# A nanobody against a TraR/DksA family regulator

An arginine at the end of a helix marks this site on a TraR/DksA family transcriptional regulator from Myxococcota, beside a glycine-rich loop and an acidic stretch. All structures are modelled, and every verdict on binding is a prediction drawn from them, not a measurement.

Target: MADKKNTTEASEDLDAFEYEEEAELTREDISRLREKLHAERESVKARIERHMAEAMADTDNLPDEMDIATRQSEQAYILRLADKEKKLLREIDHALGKFERGSYGVCEGTGDPIGLKRLELRPWTRYSIEYKEQLEREKGRHR

Starting nanobody, numbered sequentially: DVQLQASGGGSVQAGGSLRLSCVASQNVLSLGSSGWYRQVPGSQRERVALIGEVKTLYAGSVEGRFTISRDNAKNSIYLQMNNLKPEDSAVYYCRAVTYRTYWGQGTQVTVSS

The predicted pose of the binder on its target:
């Protein structure tokens, strides 16, 4: 009890080597999140393939110009969805690359840890919640 | 057991220069985010410069005067401090953030008018 209270005081900031024992991400966290990203990557790839196939589906049998125009609008919408999924795939691949660089879980805006809770909800995120809120305040105050 | 060793501090007249070095016992400074922070007694530690995953960033008070650099072969980062001012006097710490956060021991910089 008293030992833990002593280790949580402000003086702990100057004992940098002791912070190593309070890991931001454990080995198990890293393994689980990496697996989750790989699974999400495969899911996104499958959705892209499905949307591309749907957008390219044969329409030779459509009876009139109104049906053809409607189909073209649907194709454009499906391709936009596929484009959004391709952007997500790039974010997932970027996040997977961070494991190789040892930077997974580091906020790209501040250099601080993102935090496990946010990474569990959105493992491909580049930024901490704190940084995202700062950016939104700055956008709301731009003049 | 990762250790960061900061060095290169000292006393200098205003307008002078110093070069800080931070050497890691393992390859943590070439990974993730690395940088320099400084602290005056009684104040919060403030960010001075960052290098790595994020673009190189500087505190506004040091921009144009300080330059952070990295030498991956030597597991080191550096802070070149030019045109030093008395307000730059502080203990300077290096930091690496990977899966864990690592801090170096401080090195004192004292700038006299």
């Amino acid at each position: 009890m008293a030992d833990k209270k002593n280790t949580t005081e402000a003086s702990e900031d100057l004992d940098a080597f002791e912070y190593e024992e309070e890991a931001e991400l454990t080995r198990e966290d890293i393994s689980r999140l990496r697996e989750k990203l790989h699974a999400e990557r495969e899911s996104v790839k499958a959705r892209i393939e499905r949307h591309m196939a749907e957008a390219m589906a044969d329409t030779d049998n459509l009876p009139d110009e109104m049906d053809i125009a409607t189909r073209q609008s649907e194709q454009a919408y499906i391709l936009r969805l596929a484009d959004k999924e391709k952007k997500l795939l790039r974010e997932i691949d970027h996040a997977l690359g961070k494991f190789e660089r040892g930077s997974y879980g580091v906020c790209e805006g501040t250099g601080d840890p993102i935090g496990l809770k946010r990474l569990e909800l959105r493992p491909w995120t580049r930024y901490s919640i704190e940084y995202k809120e700062q950016l939104e305040r700055e956008k709301g105050r731009h003049r | 057991d990762v250790q960061l060793q900061a060095s290169g501090g000292g006393s200098v007249q205003a307008g002078g220069s110093l070069r800080l070095s931070c050497v890691a016992s393992q390859n943590v400074l070439s990974l993730g985010s690395s940088g320099w922070y400084r602290q005056v007694p009684g104040s919060q530690r403030e960010r001075v410069a960052l290098i790595g995953e994020v673009k190189t960033l500087y505190a506004g008070s040091v921009e144009g005067r300080f330059t952070i650099s990295r030498d991956n072969a030597k597991n080191s980062i550096y802070l070149q401090m030019n045109n030093l001012k008395p307000e730059d006097s502080a203990v300077y710490y290096c930091r690496a953030v990977t899966y864990r956060t690592y801090w170096g021991q401080g090195t004192q910089v004292t700038v006299s008018s």

The binder's E53 forms a salt bridge with that arginine, target R101, while binder R47 and R95 pair with target D112. Each variant is built on and compared with the template, the best design so far.

## The glycine-rich loop and CDR3

S33E+L57V is likely a major setback. Binder S33 in CDR1 grazes target V106 and G111, and L57 in CDR2 grazes G109. The variant has no reliable pose, perhaps because glutamate brings negative charge toward target D112.

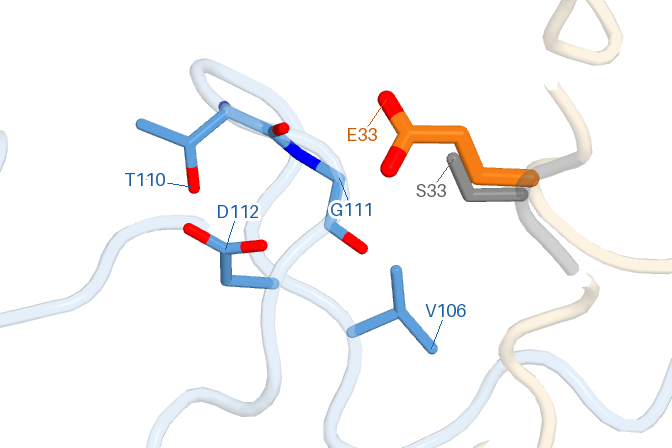
S33E near target V106, G111 and D112, with the old side chain gray, the new one orange and target residues blue. The close-ups each come from a single predicted structure, whose polar contacts are dashed; the discussion ignores those that don't recur across predictions.

The predicted affinity of R95P+Y99H+R100A trails the template's by far. In CDR3, proline removes R95's salt bridge, and R100 had only brushed target A23 and E24. Binder Y99 had packed on target I30 and G102, hydrogen-bonded to F99's backbone and paired backbones with L25. With no dependable pose, blame cannot be divided.

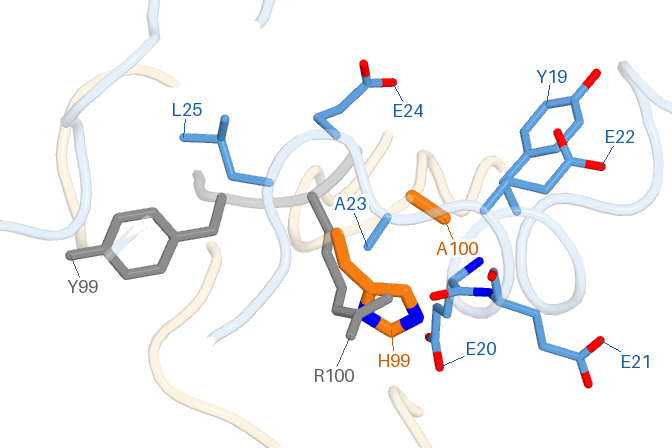
Y99H and R100A beside target Y19 through L25.

The way I read the model, L50R+Y99L is a heavy loss for binding. Arginine adds charge where CDR2's L50 skims target T110 and G111, and leucine lacks Y99's hydrogen-bonding hydroxyl. Either could explain the uncertain docking.

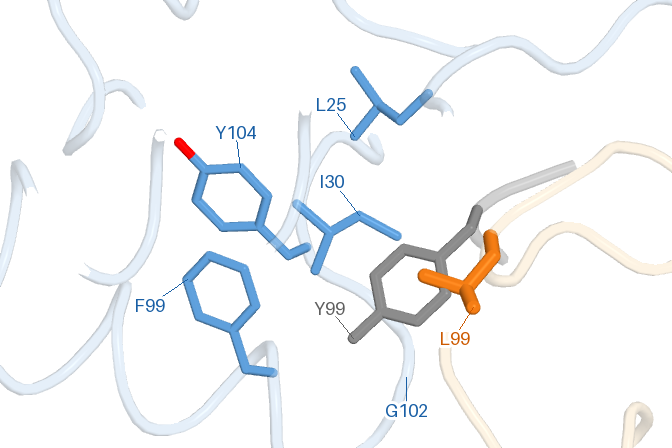
Y99L near target L25, I30 and F99.

V97E+T101R is classed as affinity-reducing in the prediction. In CDR3, V97 rests on target V106 and P113, and T101 grazes E24 and P113. No convincing pose emerges, and I suspect that hydrophobic patch takes charge poorly.

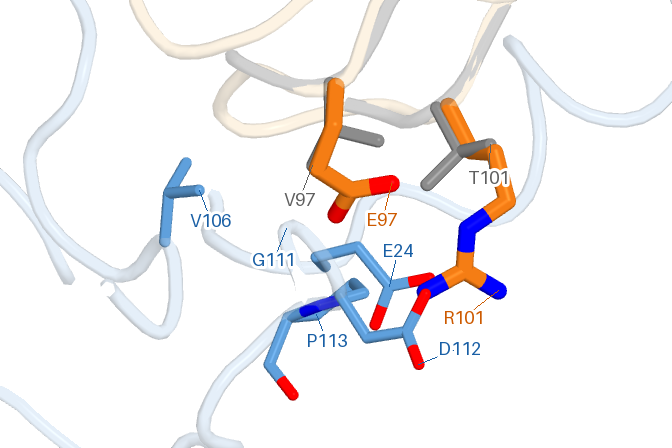
V97E and T101R near target E24, V106 and P113.

With L57V+Y102L, predicted binding drops steeply. Binder L57 only brushes target G109, and Y102 in CDR3 has no stable partner, so the contacts do not explain why the pose becomes unreliable.

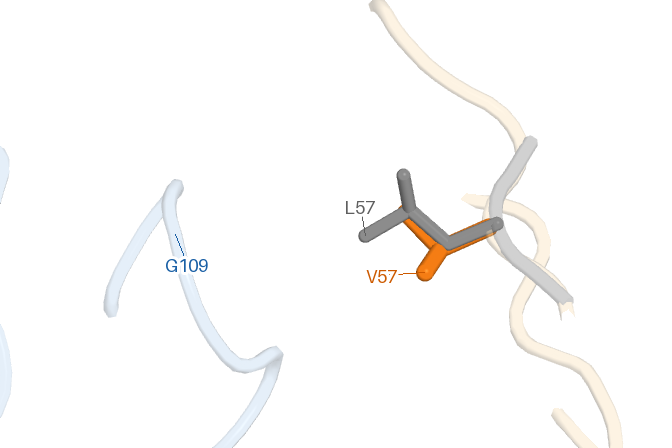
L57V beside target G109.

In the G32D+Y99K variant, the modelled association is much weaker, with no trustworthy pose. CDR1's G32, lying lightly against target R101 through S103, acquires a charged side chain, while a flexible lysine replaces the ring that packed on target I30.

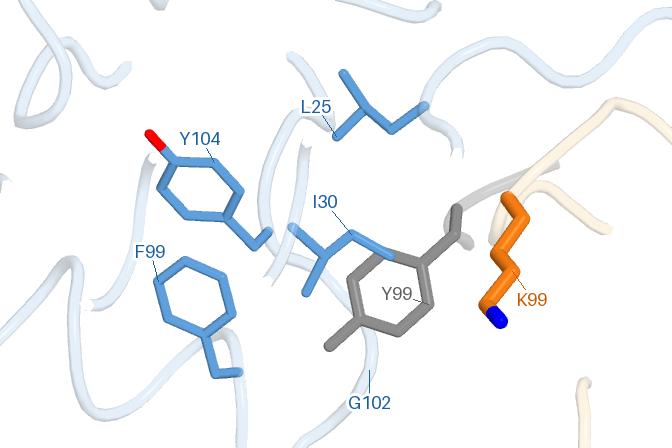
Y99K near target L25, I30 and G102.

## The target's R101 and the flanking loops

E53Q+R100M+T101Q is likely a severe setback. CDR2's E53 packs and pairs with target R101 and hydrogen-bonds to S103, though it sits near the like-charged E108. Glutamine forfeits the salt bridge, which seems a likelier cause of the doubtful pose than changing the two marginal CDR3 contacts.

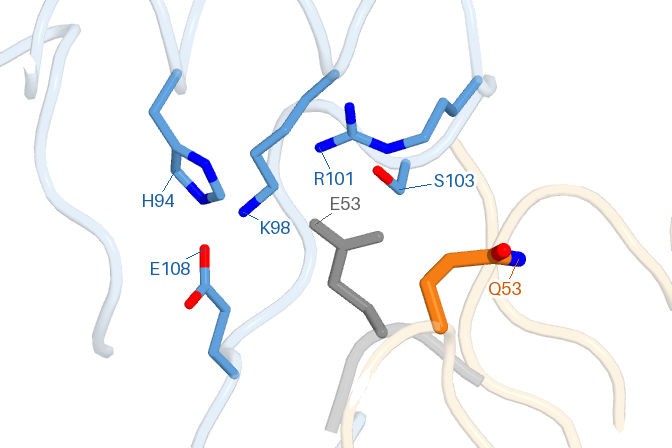
E53Q near target R101, S103 and E108.

The computed affinity of L50A+Y99D falls far below the template's. Alanine shortens the side chain facing target T110, and aspartate puts charge where tyrosine met the nonpolar I30. The latter looks costly, but there is no firm pose to check.

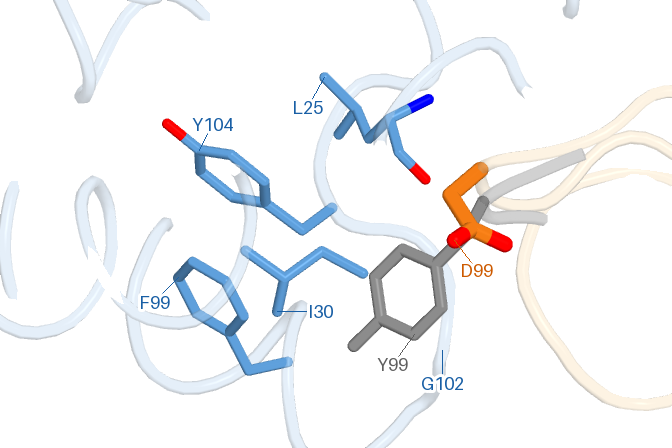
Y99D near target L25, I30 and F99.

I read E53R+V97K as a predicted loss for binding. Arginine would face target R101 with like charge, and lysine replaces valine's greasy contact with V106 and P113. Both could contribute to the unresolved docking.

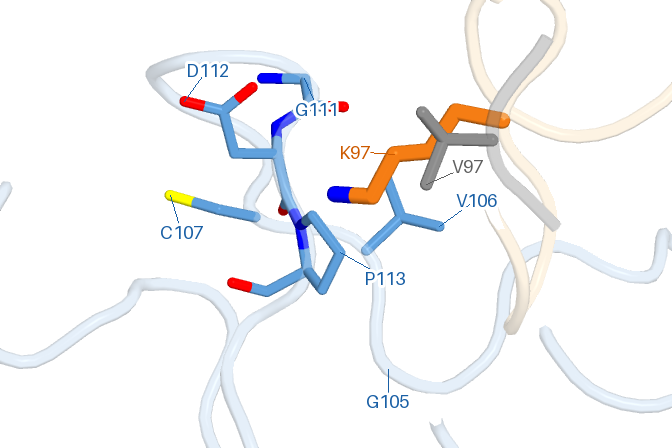
V97K near target V106, D112 and P113.

G32T+E53H is predicted to be strongly affinity-reducing, without a credible pose. Threonine adds a branched side chain beside target G102, and histidine cannot supply the negative charge that paired with R101.

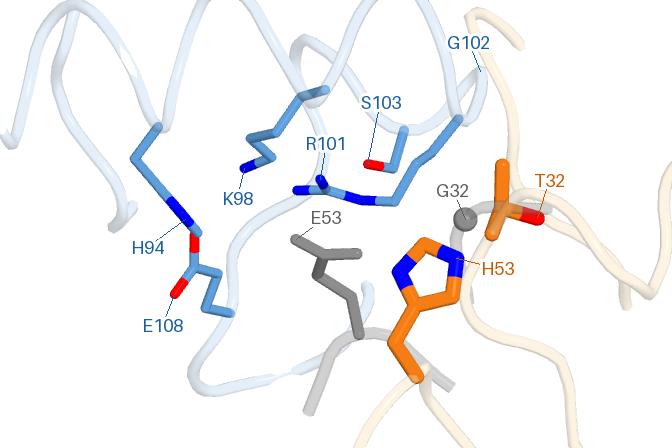
E53H and G32T around target R101, G102 and S103.

With T98V+T101L, predicted binding goes down. These CDR3 threonines make only glancing contacts, T98 with target G102, Y104 and V106, and T101 with E24 and P113. Losing their hydroxyls beside polar groups may matter, though the pose is too uncertain to say.

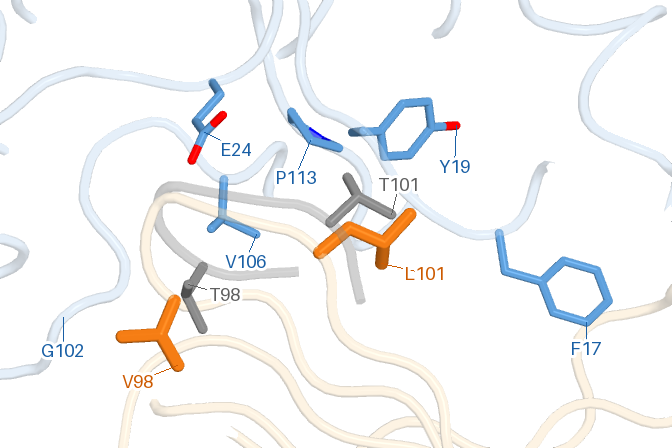
T98V and T101L near target E24, G102, V106 and P113.

In the G32R+T101I variant, the modelled hold on the target is far weaker. Arginine lands beside target R101, and isoleucine offers E24 no hydrogen bond. Without a secure pose, the two effects cannot be separated.

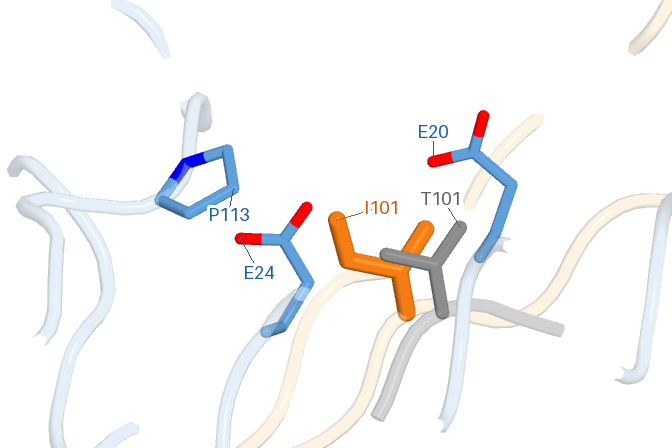
T101I near target E20, E24 and P113.

## CDR2 and CDR1

L50N+T56I is likely an improvement, and it becomes the template. Binder N50 skims target T110 and G111 just as leucine did, and CDR2 position 56 has no lasting contact either way. The pose shifts, however: binder S33 hydrogen-bonds to target G111's backbone, and K55 packs on G109 and hydrogen-bonds to Y131. The benefit seems indirect, and neither edit can claim it alone.

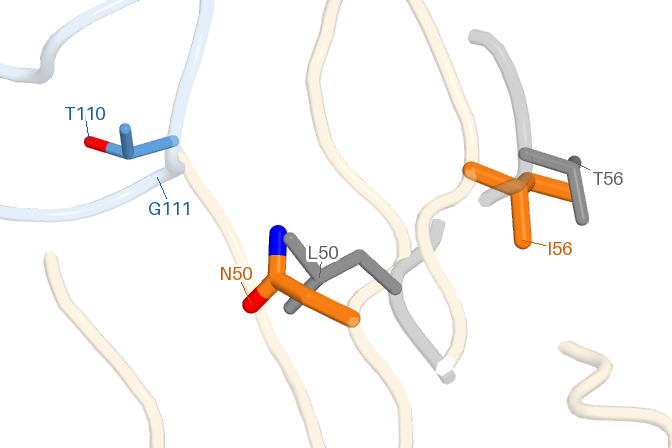
L50N and T56I with target T110 and G111.

The predicted affinity of L31E+E53Y lags far behind the new template's. CDR1's L31 now only brushes target R101 and G102, while E53 still pairs with R101 and hydrogen-bonds to S103. No reliable pose survives, suggesting that an acid at 31 cannot stand in for the one at 53.

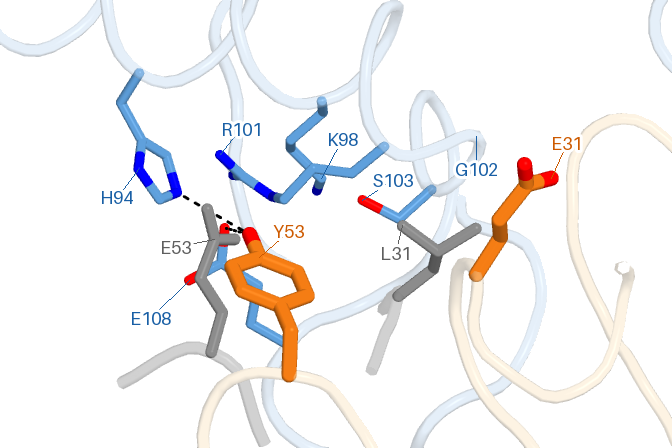
L31E and E53Y around target R101, S103 and E108.

As I read the prediction, L31N+G32K is a non-event for binding, so the template stays. Binder N31 still grazes target R101, and K32 packs on it where glycine made only light contact. In the shifted pose, binder N50 gains packing on target T110 and K55 moves from G109 to Y127, but S33 and V54 lose packing and D1 nears the like-charged E18. These changes may cancel, and position 32 can evidently hold a long side chain.

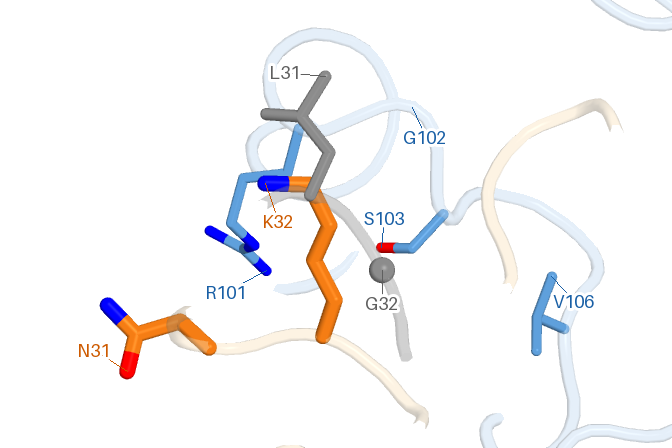
L31N and G32K beside target R101, G102 and S103.

## CDR3 and the acidic stretch

L31R+Y99N is classed as affinity-enhancing in the prediction and is carried forward. The pose shifts, and binder R31 packs on target G102, which leucine only brushed. N99 gives up tyrosine's packing on target G102 and Y104, but keeps I30 and the backbone pairing with L25, adding a side-chain hydrogen bond to L25's backbone. The ring is therefore dispensable here. A small neutral amide may suit exposed backbone, though R31 could share the credit.

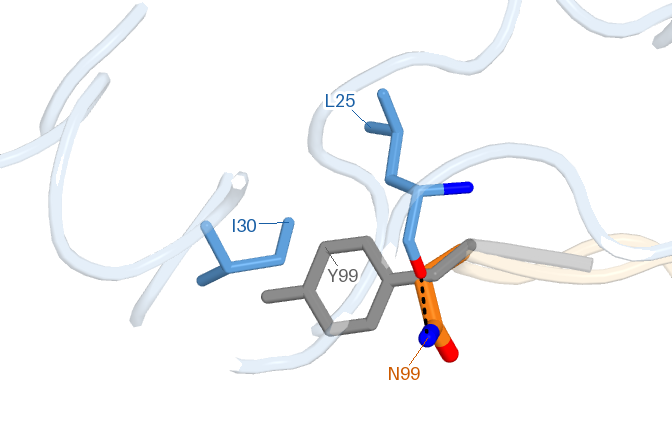
Y99N beside target L25 and I30.

With V97Y+T98H+T101S, predicted binding goes up, giving a new template. Binder Y97 trades valine's contact with target P113 for packing on E24, S103 and V106 and a hydrogen bond to Y104's backbone. Where the threonines barely reached, H98 hydrogen-bonds to target R101's backbone and packs on G102, and S101 hydrogen-bonds to Y19 and E24. As the pose shifts, binder N50 engages target G109 and T110 and Q44 meets E18, while R31 leaves G102 and S33 leaves G111. The new hydrogen bonds plausibly drive the gain, but no edit is isolated.

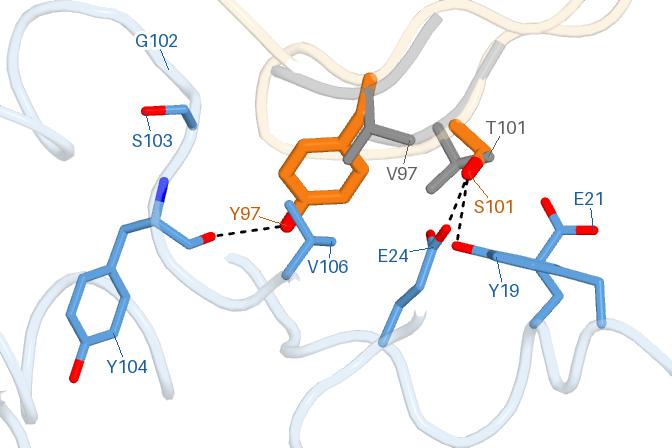
V97Y and T101S near target Y19, E24, Y104 and V106.

## What the target wants

The best design overall carries L31R+L50N+T56I+V97Y+T98H+Y99N+T101S. Its predicted binding is far better than the start's, with moderate confidence in the interface.

Final sequence: DVQLQASGGGSVQAGGSLRLSCVASQNVLSRGSSGWYRQVPGSQRERVANIGEVKILYAGSVEGRFTISRDNAKNSIYLQMNNLKPEDSAVYYCRAYHNRSYWGQGTQVTVSS

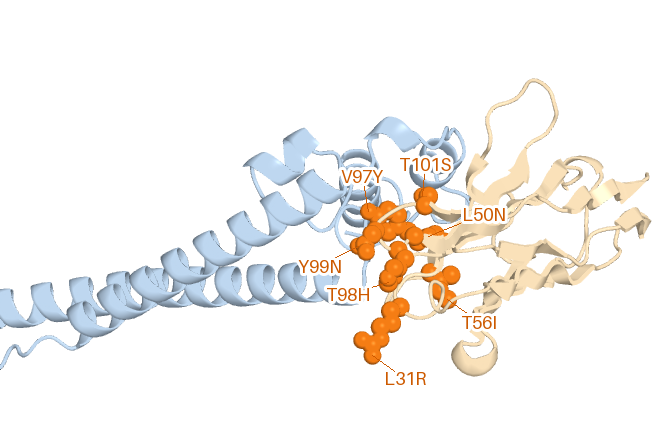
The final complex, with the target pale blue, the binder pale orange and side chains changed from the start as orange spheres.

The predictions favor keeping two charge pairs: binder E53 with target R101, and binder R47 with target D112. Binder R31 also packs on R101, and R95 now engages target Y19 and G111. Framework Y37 and W103 pack on target F17 and Y19, while L57 rests on T110 and Y131.

Elsewhere they favor side chains that can hydrogen-bond, often to exposed target backbone: asparagine at binder 50, tyrosine at 97, histidine at 98 and a small serine at 101. Asparagine suits 99, although it ends up against target G102 instead of L25.

They argue against replacing E53 or L57, placing charge at 97 or 99, and putting larger side chains at 101. Every edit came with at least one other, so these preferences remain inferences from combinations.